# Designing a Nanobody Against a DUF6855 Domain-Containing Protein

The target is a DUF6855 domain-containing protein from unclassified *Phycicoccus*.

Target sequence: MGAGTKDDPWTLRTPPGSGDYTMYRDDDTDPPQLVCQVGSTRLTYDARVIDDLHAWLREQGDWVPLGSADEQKPAKDGTVEAWARSEGNPLGGWYGLRKGYRGRVGMYLPPLLEELGLAEVEHQPRNNRMRAI

Starting nanobody, with residues numbered sequentially along the chain: QVQLQESGGGLVQAGGSLRLSCAASGNLSSVNVMGWYRQAPGKEREFVASIDIVGRTKYADSVKGRFTISRDNAKNTVYLQMNSLKPEDTAVYYCAVRDVPDGRIPNLRFYWGQGTQVTVSS

Predicted complex (target, then binder):
């Protein structure tokens, strides 16, 4: 559950269920940020990514593969990860993130949308998909 | 706006059971999660359990297997069945609702109940 604040973050598991992480919305920044903590690694996304991804999933109208490519490999077309890296998302390529901070949108955003009741996410060892509710 | 009314707290012997209820009134959207937190004296408030509109549940490790959360969507009411209670479960239990009107994060609201005392004596 969680309020999504620094003091009461969202507690999440990766789509396969193999990793734990937290997220919270930081409204003290302009624009607001989504702060993700994976072990010792801190990732920061523009908080609009939650609504942008949800809207895009609704346009797809069906299950969308998440994608598994790390930052150093091309994302497979038609995946959530490919959308996040493409110039076609609302903030442009890689959602405006610089190298070393790019995080894997297809890994860390789907469980948050599921937690918020905005999406369904598969939880297989590999080849997971999601769709908007 | 949404108001939460808890009931069912009280004093119980270790090993006993209690059932908490929380009714939400007001304009709760169709995208919400209901749950329970607790706060023991001198400790930070901690998550206990949650349940979303489609019945997906989450539990804190400390209560898993002993507590069961459920909800009645028609009444906007969440329940916490607490079995095998331990003195360590003594706390004020707070109902909580996270609501996301129109499915949009800027509209997200988090509501707290007033809390109900649960005391487990040995």
């Amino acid at each position: 559950m969680g309020a999504g604040t620094k003091d009461d973050p969202w507690t999440l598991r990766t789509p396969p269920g193999s990793g734990d992480y937290t997220m919270y919305r930081d409204d003290d920044t302009d624009p607001p940020q989504l702060v993700c903590q994976v072990g010792s690694t801190r990732l920061t996304y523009d908080a609009r990514v939650i609504d942008d991804l949800h809207a895009w999933l609704r346009e797809q109208g069906d299950w969308v593969p998440l994608g598994s490519a790390d930052e150093q490999k091309p994302a497979k077309d038609g995946t959530v990860e490919a959308w996040a890296r493409s110039e076609g998302n609302p903030l442009g390529g890689w959602y405006g993130l610089r190298k070393g901070y790019r995080g894997r949108v297809g890994m860390y955003l789907p469980p948050l949308l599921e937690e918020l009741g905005l999406a369904e996410v598969e939880h297989q060892p590999r080849n997971n998909r999601m769709r908007a509710i | 706006q949404v108001q939460l009314q808890e009931s069912g707290g009280g004093l119980v012997q270790a090993g006993g059971s209690l059932r908490l209820s929380c009714a939400a009134s007001g304009n709760l959207s169709s995208v919400n999660v209901m749950g329970w937190y607790r706060q023991a004296p001198g400790k930070e408030r901690e998550f206990v359990a949650s349940i979303d509109i489609v019945g997906r549940t989450k539990y804190a490790d400390s209560v898993k297997g002993r507590f069961t959360i459920s909800r009645d969507n028609a009444k906007n009411t969440v329940y916490l069945q607490m079995n095998s209670l331990k003195p360590e479960d003594t706390a004020v239990y707070y109902c909580a609702v996270r609501d996301v009107p129109d499915g949009r994060i800027p509209n997200l609201r988090f509501y707290w109940g007033q809390g109900t005392q649960v005391t487990v004596s040995s």

No experiment stands behind this account: structures and rankings alike were computed, and every effect on binding is a model's prediction.

## Step 1: P106D

Position 106 lies in CDR3, the third of the nanobody's variable loops. In the starting design, which was the first running best, P106 only just reached the target's D51. The edit replaced this rigid, uncharged residue with an acidic one.

The variant ranked better than the starting design, and P106D was carried forward. In the model, D106 formed a salt bridge, a pairing of opposite charges, with the target's R25. It also sat close to D51, which carries the same negative charge. Next to it, the binder's I105 now packed against the target's W10. The likely reason for the gain is the new attraction to R25, which seems to have outweighed the repulsion from D51.

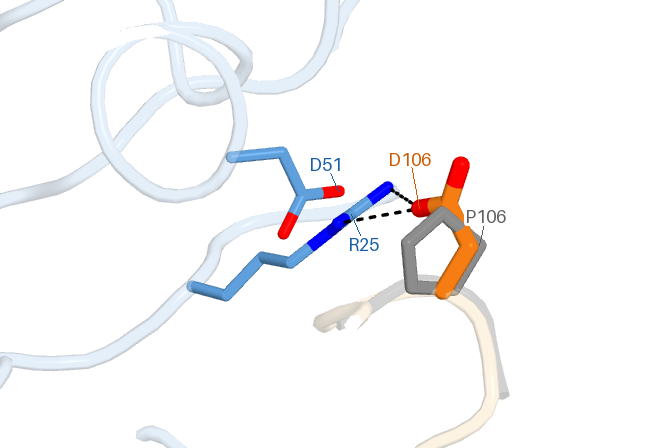
Close-up of P106D, with the target's R25 and D51 drawn. Each close-up shows one of several predicted models, with close polar atoms joined by dashes; the text counts only contacts that most of the models share.

## Step 2: I105R

I105, also in CDR3, lay against the target's W10, I50, D51 and L116, and its backbone hydrogen-bonded to D51. The edit put a long, positively charged side chain where a greasy one had been.

The variant ranked far worse, so the running best kept I105. The model did not settle on a reliable placement for R105, so its contacts cannot be read. A reasonable inference is that W10, I50 and L116 form a mostly apolar surface that suits isoleucine and offers little to a charged group.

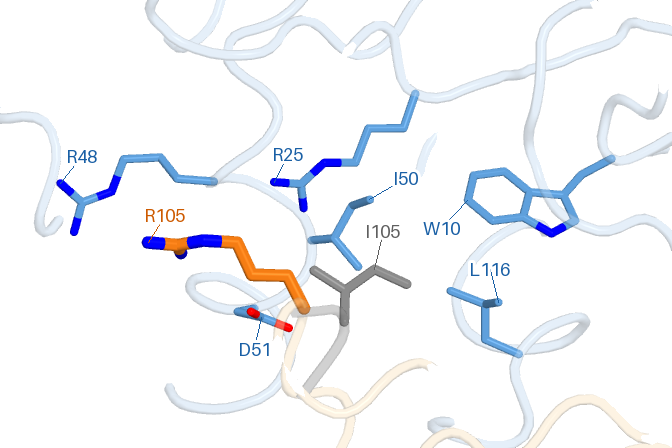
Close-up of I105R, the variant laid onto the earlier design's pose, with the target's W10, R25, R48, I50, D51 and L116 drawn.

## Step 3: L108F

L108 sits a little further along CDR3. It made only marginal contact with the target's A3, W10 and L116. The edit exchanged it for phenylalanine, which is also apolar but larger and aromatic.

Predicted affinity was far lower, and L108 stayed. No dependable pose came out for F108. The slight contacts of the old residue do not explain so large a drop; the added bulk may have been hard to accommodate, but that is only a possibility.

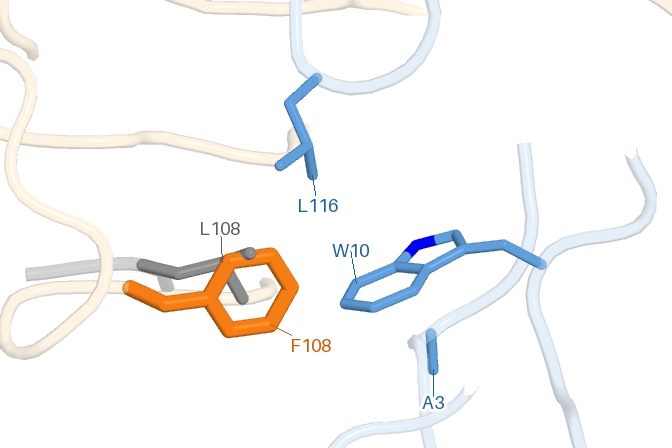
Close-up of L108F, with the target's A3, W10 and L116 drawn.

## Step 4: R98K

R98, near the start of CDR3, was among the busiest residues at the interface. Its side chain hydrogen-bonded to the backbone of the target's M1, G2 and E115, packed on E115 and L116, and formed a salt bridge with E115. Lysine keeps the positive charge but has fewer hydrogen-bonding groups.

The variant ranked worse than the running best, which therefore kept R98. The model gave no trustworthy position for K98. Since the charge was preserved, the loss probably reflects arginine's greater capacity to hold several partners at once.

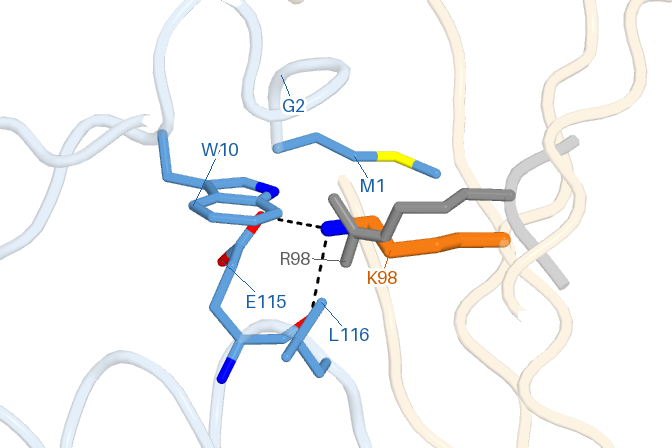
Close-up of R98K, with the target's M1, G2, W10, E115 and L116 drawn.

## Step 5: K58N

K58 is in CDR2, the second variable loop, where it formed a salt bridge with the target's E115. Asparagine is shorter and polar, but carries no charge.

With this edit, predicted affinity was lower, and K58 was retained. N58 could not be placed with confidence. The simplest inference is that a neutral side chain cannot replace the attraction between lysine and the acidic E115.

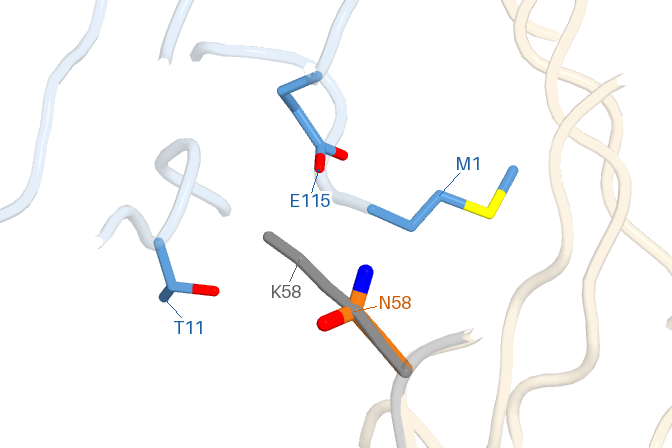
Close-up of K58N, the variant laid onto the earlier design's pose, with the target's M1, T11 and E115 drawn.

## Step 6: V31Y

V31 belongs to CDR1, the first variable loop, and packed on the target's G117. The edit replaced its small apolar side chain with a large aromatic one bearing a hydroxyl group.

This variant ranked far better than the running best and took its place, so Y31 was carried forward. Y31 packed on the target's H54 and L118 instead of G117. Other contacts were rearranged: the side chain of Y37 hydrogen-bonded to the backbone of M1 rather than G2, I53 reached I133, and V54 reached E120, while R98 gave up its hydrogen bonds to the backbone of M1 and G2. The gain probably owes much to the broader surface that tyrosine offers to H54 and L118.

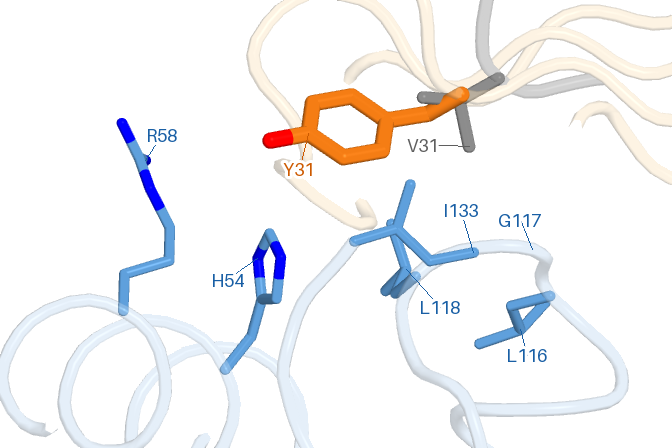
Close-up of V31Y, with the target's H54, R58, L116, G117, L118 and I133 drawn.

## Step 7: Y31M and V33Y

Two CDR1 edits were made together. Y31, packed on the target's H54 and L118, became methionine, which is apolar but not aromatic. V33, packed on the target's M1, became the much larger tyrosine.

The pair ranked far worse, and neither edit was kept. Neither new side chain had a pose clear enough to interpret. The double edit took away the aromatic ring at 31 and added bulk at 33; either change could have done the damage, and this step cannot separate them.

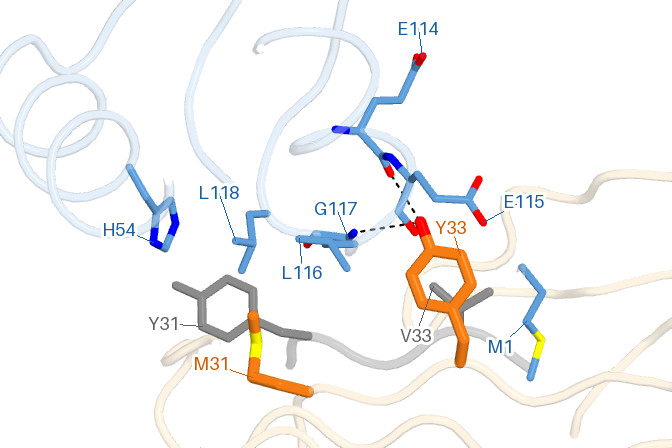
Close-up of Y31M and V33Y, with the target's M1, H54, E114, E115, L116, G117 and L118 drawn.

## Step 8: D106E

D106, introduced in the first step, still formed its salt bridge with the target's R25. Glutamate has the same charge on a side chain one carbon longer.

The two versions ranked about the same, and the running best kept D106. Yet E106 held no lasting contact with the target. The contacts alone would have suggested a loss, so they do not explain the tie. They also caution against treating the modelled bridge to R25 as indispensable.

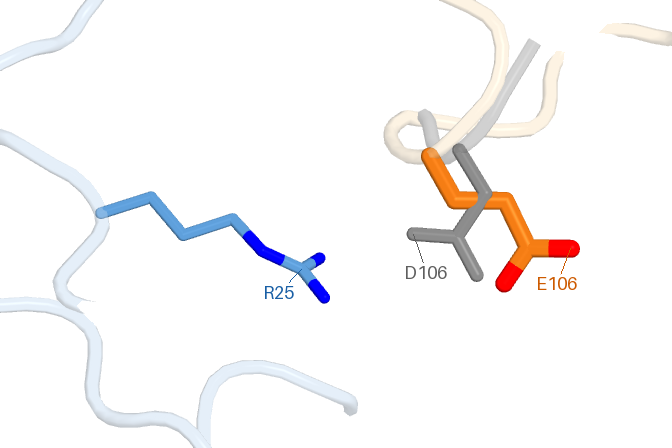
Close-up of D106E, with the target's R25 drawn.

## Step 9: V100A

V100, in CDR3, packed on the target's L118. Alanine is apolar too, but smaller.

Predicted affinity fell far below that of the running best, and V100 remained. A100 only grazed L118. Nearby, D106 lost its salt bridge with R25 and again lay close to the like-charged D51. The likely cause is the missing side-chain bulk, which left L118 poorly covered, though the change around D106 may also have contributed.

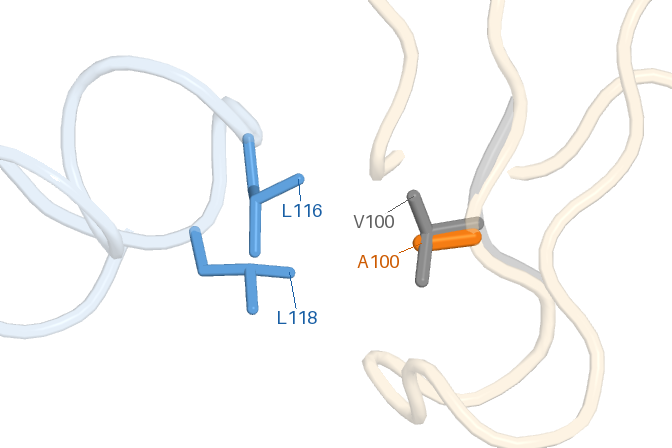
Close-up of V100A, with the target's L116 and L118 drawn.

## Step 10: I53T and V100I

This step paired an edit in CDR2 with one in CDR3. I53, which packed on the target's I133, became the smaller, more polar threonine. V100, still packed on L118, became isoleucine, which is slightly larger and equally apolar.

The double variant ranked better, and both edits were carried forward. T53 retained only a trace of contact with I133, whereas I100 packed on both L116 and L118. The wider apolar contact at 100 is a plausible source of the gain, but the edits were never tested apart, so the credit remains shared.

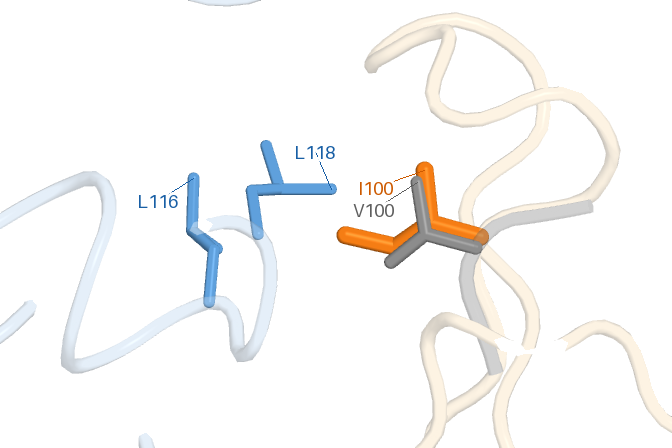
Close-up of V100I, with the target's L116 and L118 drawn.

## Step 11: R56Y

R56, in CDR2, packed on the target's E114 and formed salt bridges with E114 and E115. Tyrosine gives up the positive charge for an aromatic ring with a hydroxyl group.

The variant ranked better than the running best, and Y56 was carried forward. Y56 hydrogen-bonded to E114 and packed on it. Elsewhere, R98 now packed on M1, and F110 on G2. Losing two salt bridges might have been expected to cost affinity; tyrosine's mix of polar and aromatic contact may have compensated in the model.

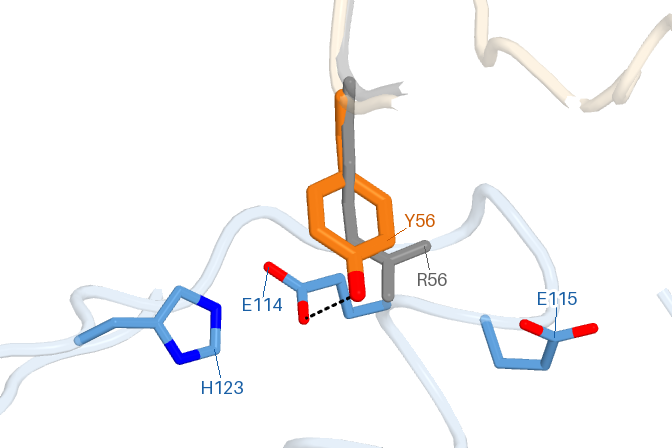
Close-up of R56Y, with the target's E114, E115 and H123 drawn.

## Step 12: T53F and V97F

Both edits introduced phenylalanine. T53, in CDR2, was only marginally in touch with the target's I133, and V97, in CDR3, was similarly close to M1.

Together they ranked worse, and the running best was unchanged. Neither phenylalanine found a stable contact on the target. Meanwhile, R98 lost its packing on M1 and its hydrogen bond to the backbone of G2, and F110 lost its packing on G2. The extra bulk may have disturbed these neighbors, but which phenylalanine was responsible is unknown.

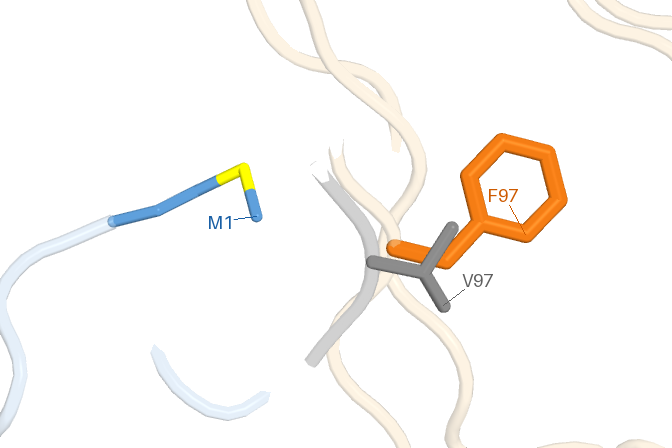
Close-up of V97F, with the target's M1 drawn.

## Step 13: K58V and D106N

Here two charged residues became neutral at once. K58 hydrogen-bonded through its side chain to the backbone of the target's T11 and formed a salt bridge with E115. D106 formed its salt bridge with R25.

The double variant ranked far worse, leaving K58 and D106 in place. Neither replacement could be positioned reliably. Removing both charges probably cost favorable attraction to the target, though the share belonging to each edit is unresolved.

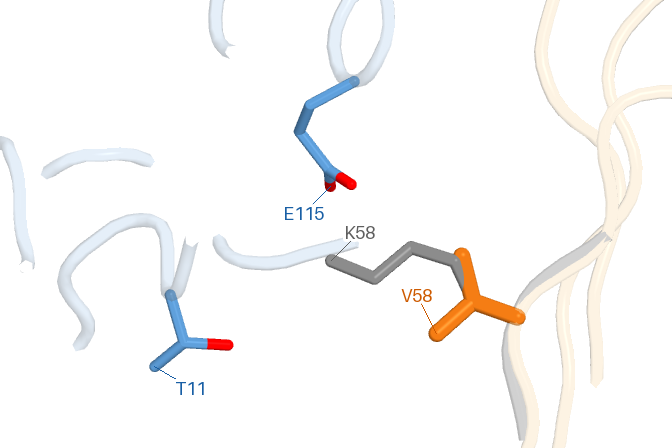
Close-up of K58V, the variant laid onto the earlier design's pose, with the target's T11 and E115 drawn.

## Step 14: V33L

V33, in CDR1, packed on the target's M1. Leucine is also apolar, and just one carbon larger.

Even so, predicted affinity was far lower, and V33 stayed. L33 still packed on M1, but F47, S50 and R98 all lost their packing there. R98 did gain a hydrogen bond to the backbone of L116. The larger side chain may have crowded the shared site around M1.

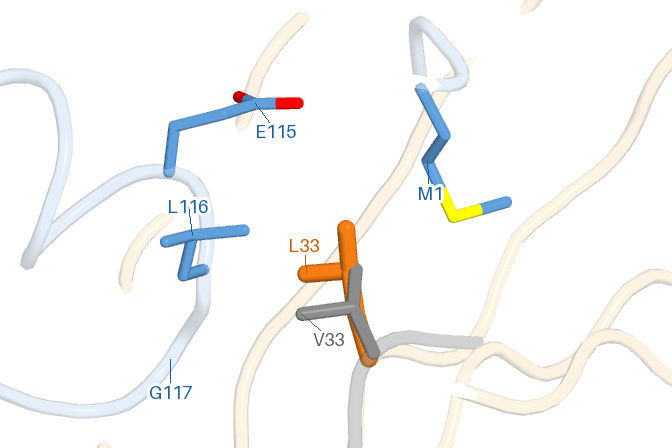
Close-up of V33L, with the target's M1, E115, L116 and G117 drawn.

## Step 15: F110R

F110, near the end of CDR3, packed on the target's M1, G2 and A3. The edit replaced its aromatic ring with a long, positively charged side chain.

The variant ranked far worse, so F110 was kept. The whole binding pose shifted, and R110 had no stable partner on the target. F47 and R98 lost their packing on M1, and R98 its hydrogen bond to the backbone of G2. A charged group is probably a poor substitute for an apolar ring on this small, largely uncharged patch.

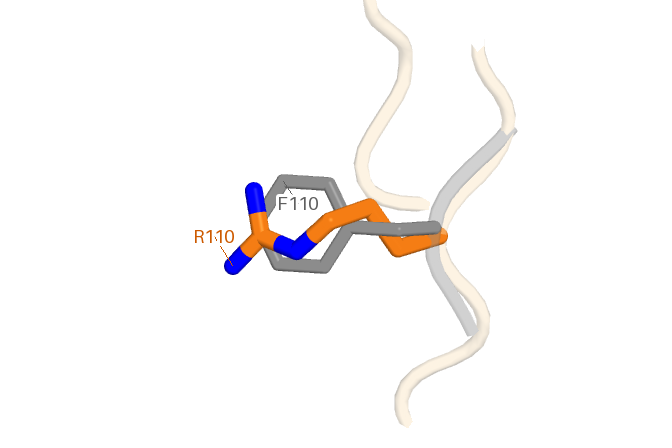
Close-up of F110R, the old binder laid onto the new pose, with no target residues drawn.

## Step 16: K58Y

K58 still joined the backbone of the target's T11 by a side-chain hydrogen bond and E115 by a salt bridge. Tyrosine can hydrogen-bond and adds an aromatic ring, but it is neutral.

It ranked far worse, and K58 was retained. Y58 had no pose that could be relied on. As with asparagine, the probable loss is the positive charge facing E115.

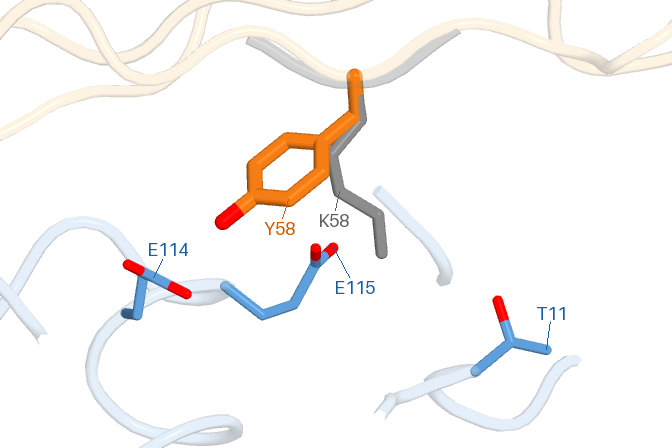
Close-up of K58Y, the variant laid onto the earlier design's pose, with the target's T11, E114 and E115 drawn.

## The overall best design

The overall best was the design reached at step 11, carrying P106D, V31Y, I53T, V100I and R56Y. It ranked far better than the starting nanobody.

Final sequence: QVQLQESGGGLVQAGGSLRLSCAASGNLSSYNVMGWYRQAPGKEREFVASIDTVGYTKYADSVKGRFTISRDNAKNTVYLQMNSLKPEDTAVYYCAVRDIPDGRIDNLRFYWGQGTQVTVSS

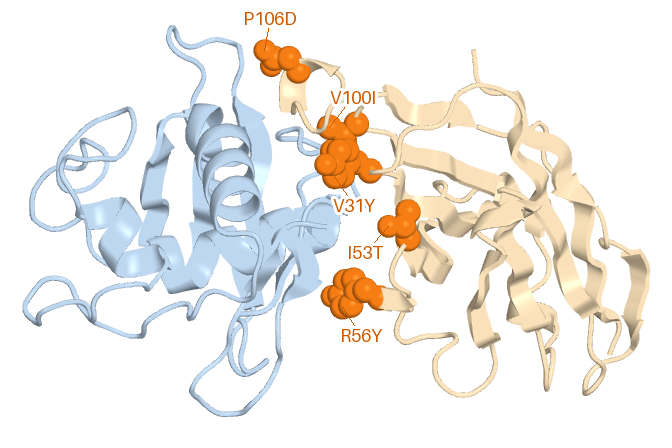
The whole final complex, with the target in pale blue, the binder in pale orange, and the side chains that differ from the start as orange spheres.

## What this target wants from a binder

The predictions favor a binder that gathers apolar side chains around the target's M1 and places charges selectively beside them. V33 and F110 both pack there. Leucine at 33 and arginine at 110 each ranked far worse, so this site appears sensitive to small changes in size as well as to charge. F47, S50 and Y37 also touch M1, but they were never varied.

A second apolar area involves the target's W10, I50, L116 and L118. Position 105 favors isoleucine over arginine. Position 100 needs more bulk than alanine provides; isoleucine looks suitable, although it arrived together with I53T. At 108, leucine was preferred to phenylalanine, for reasons the contacts leave unclear. At 31, tyrosine was strongly preferred to valine, beside H54 and L118.

Around the acidic E114 and E115, the needs differ by position. Position 58 favors lysine: asparagine and tyrosine each ranked lower alone, as did valine alongside D106N. Position 98 favors arginine, since even lysine fell short. Position 56, by contrast, did better with tyrosine than with arginine, so more positive charge is not always the answer.

At 106, aspartate improved on proline and glutamate matched it, which supports an acidic residue near R25 without proving that the salt bridge is essential. Position 53 remains open, because both of its edits came with a partner.

What the predictions advise against is charge on the apolar contacts at 105 and 110, neutral replacements at 58, and the assumption that a larger side chain will always cover more of the target.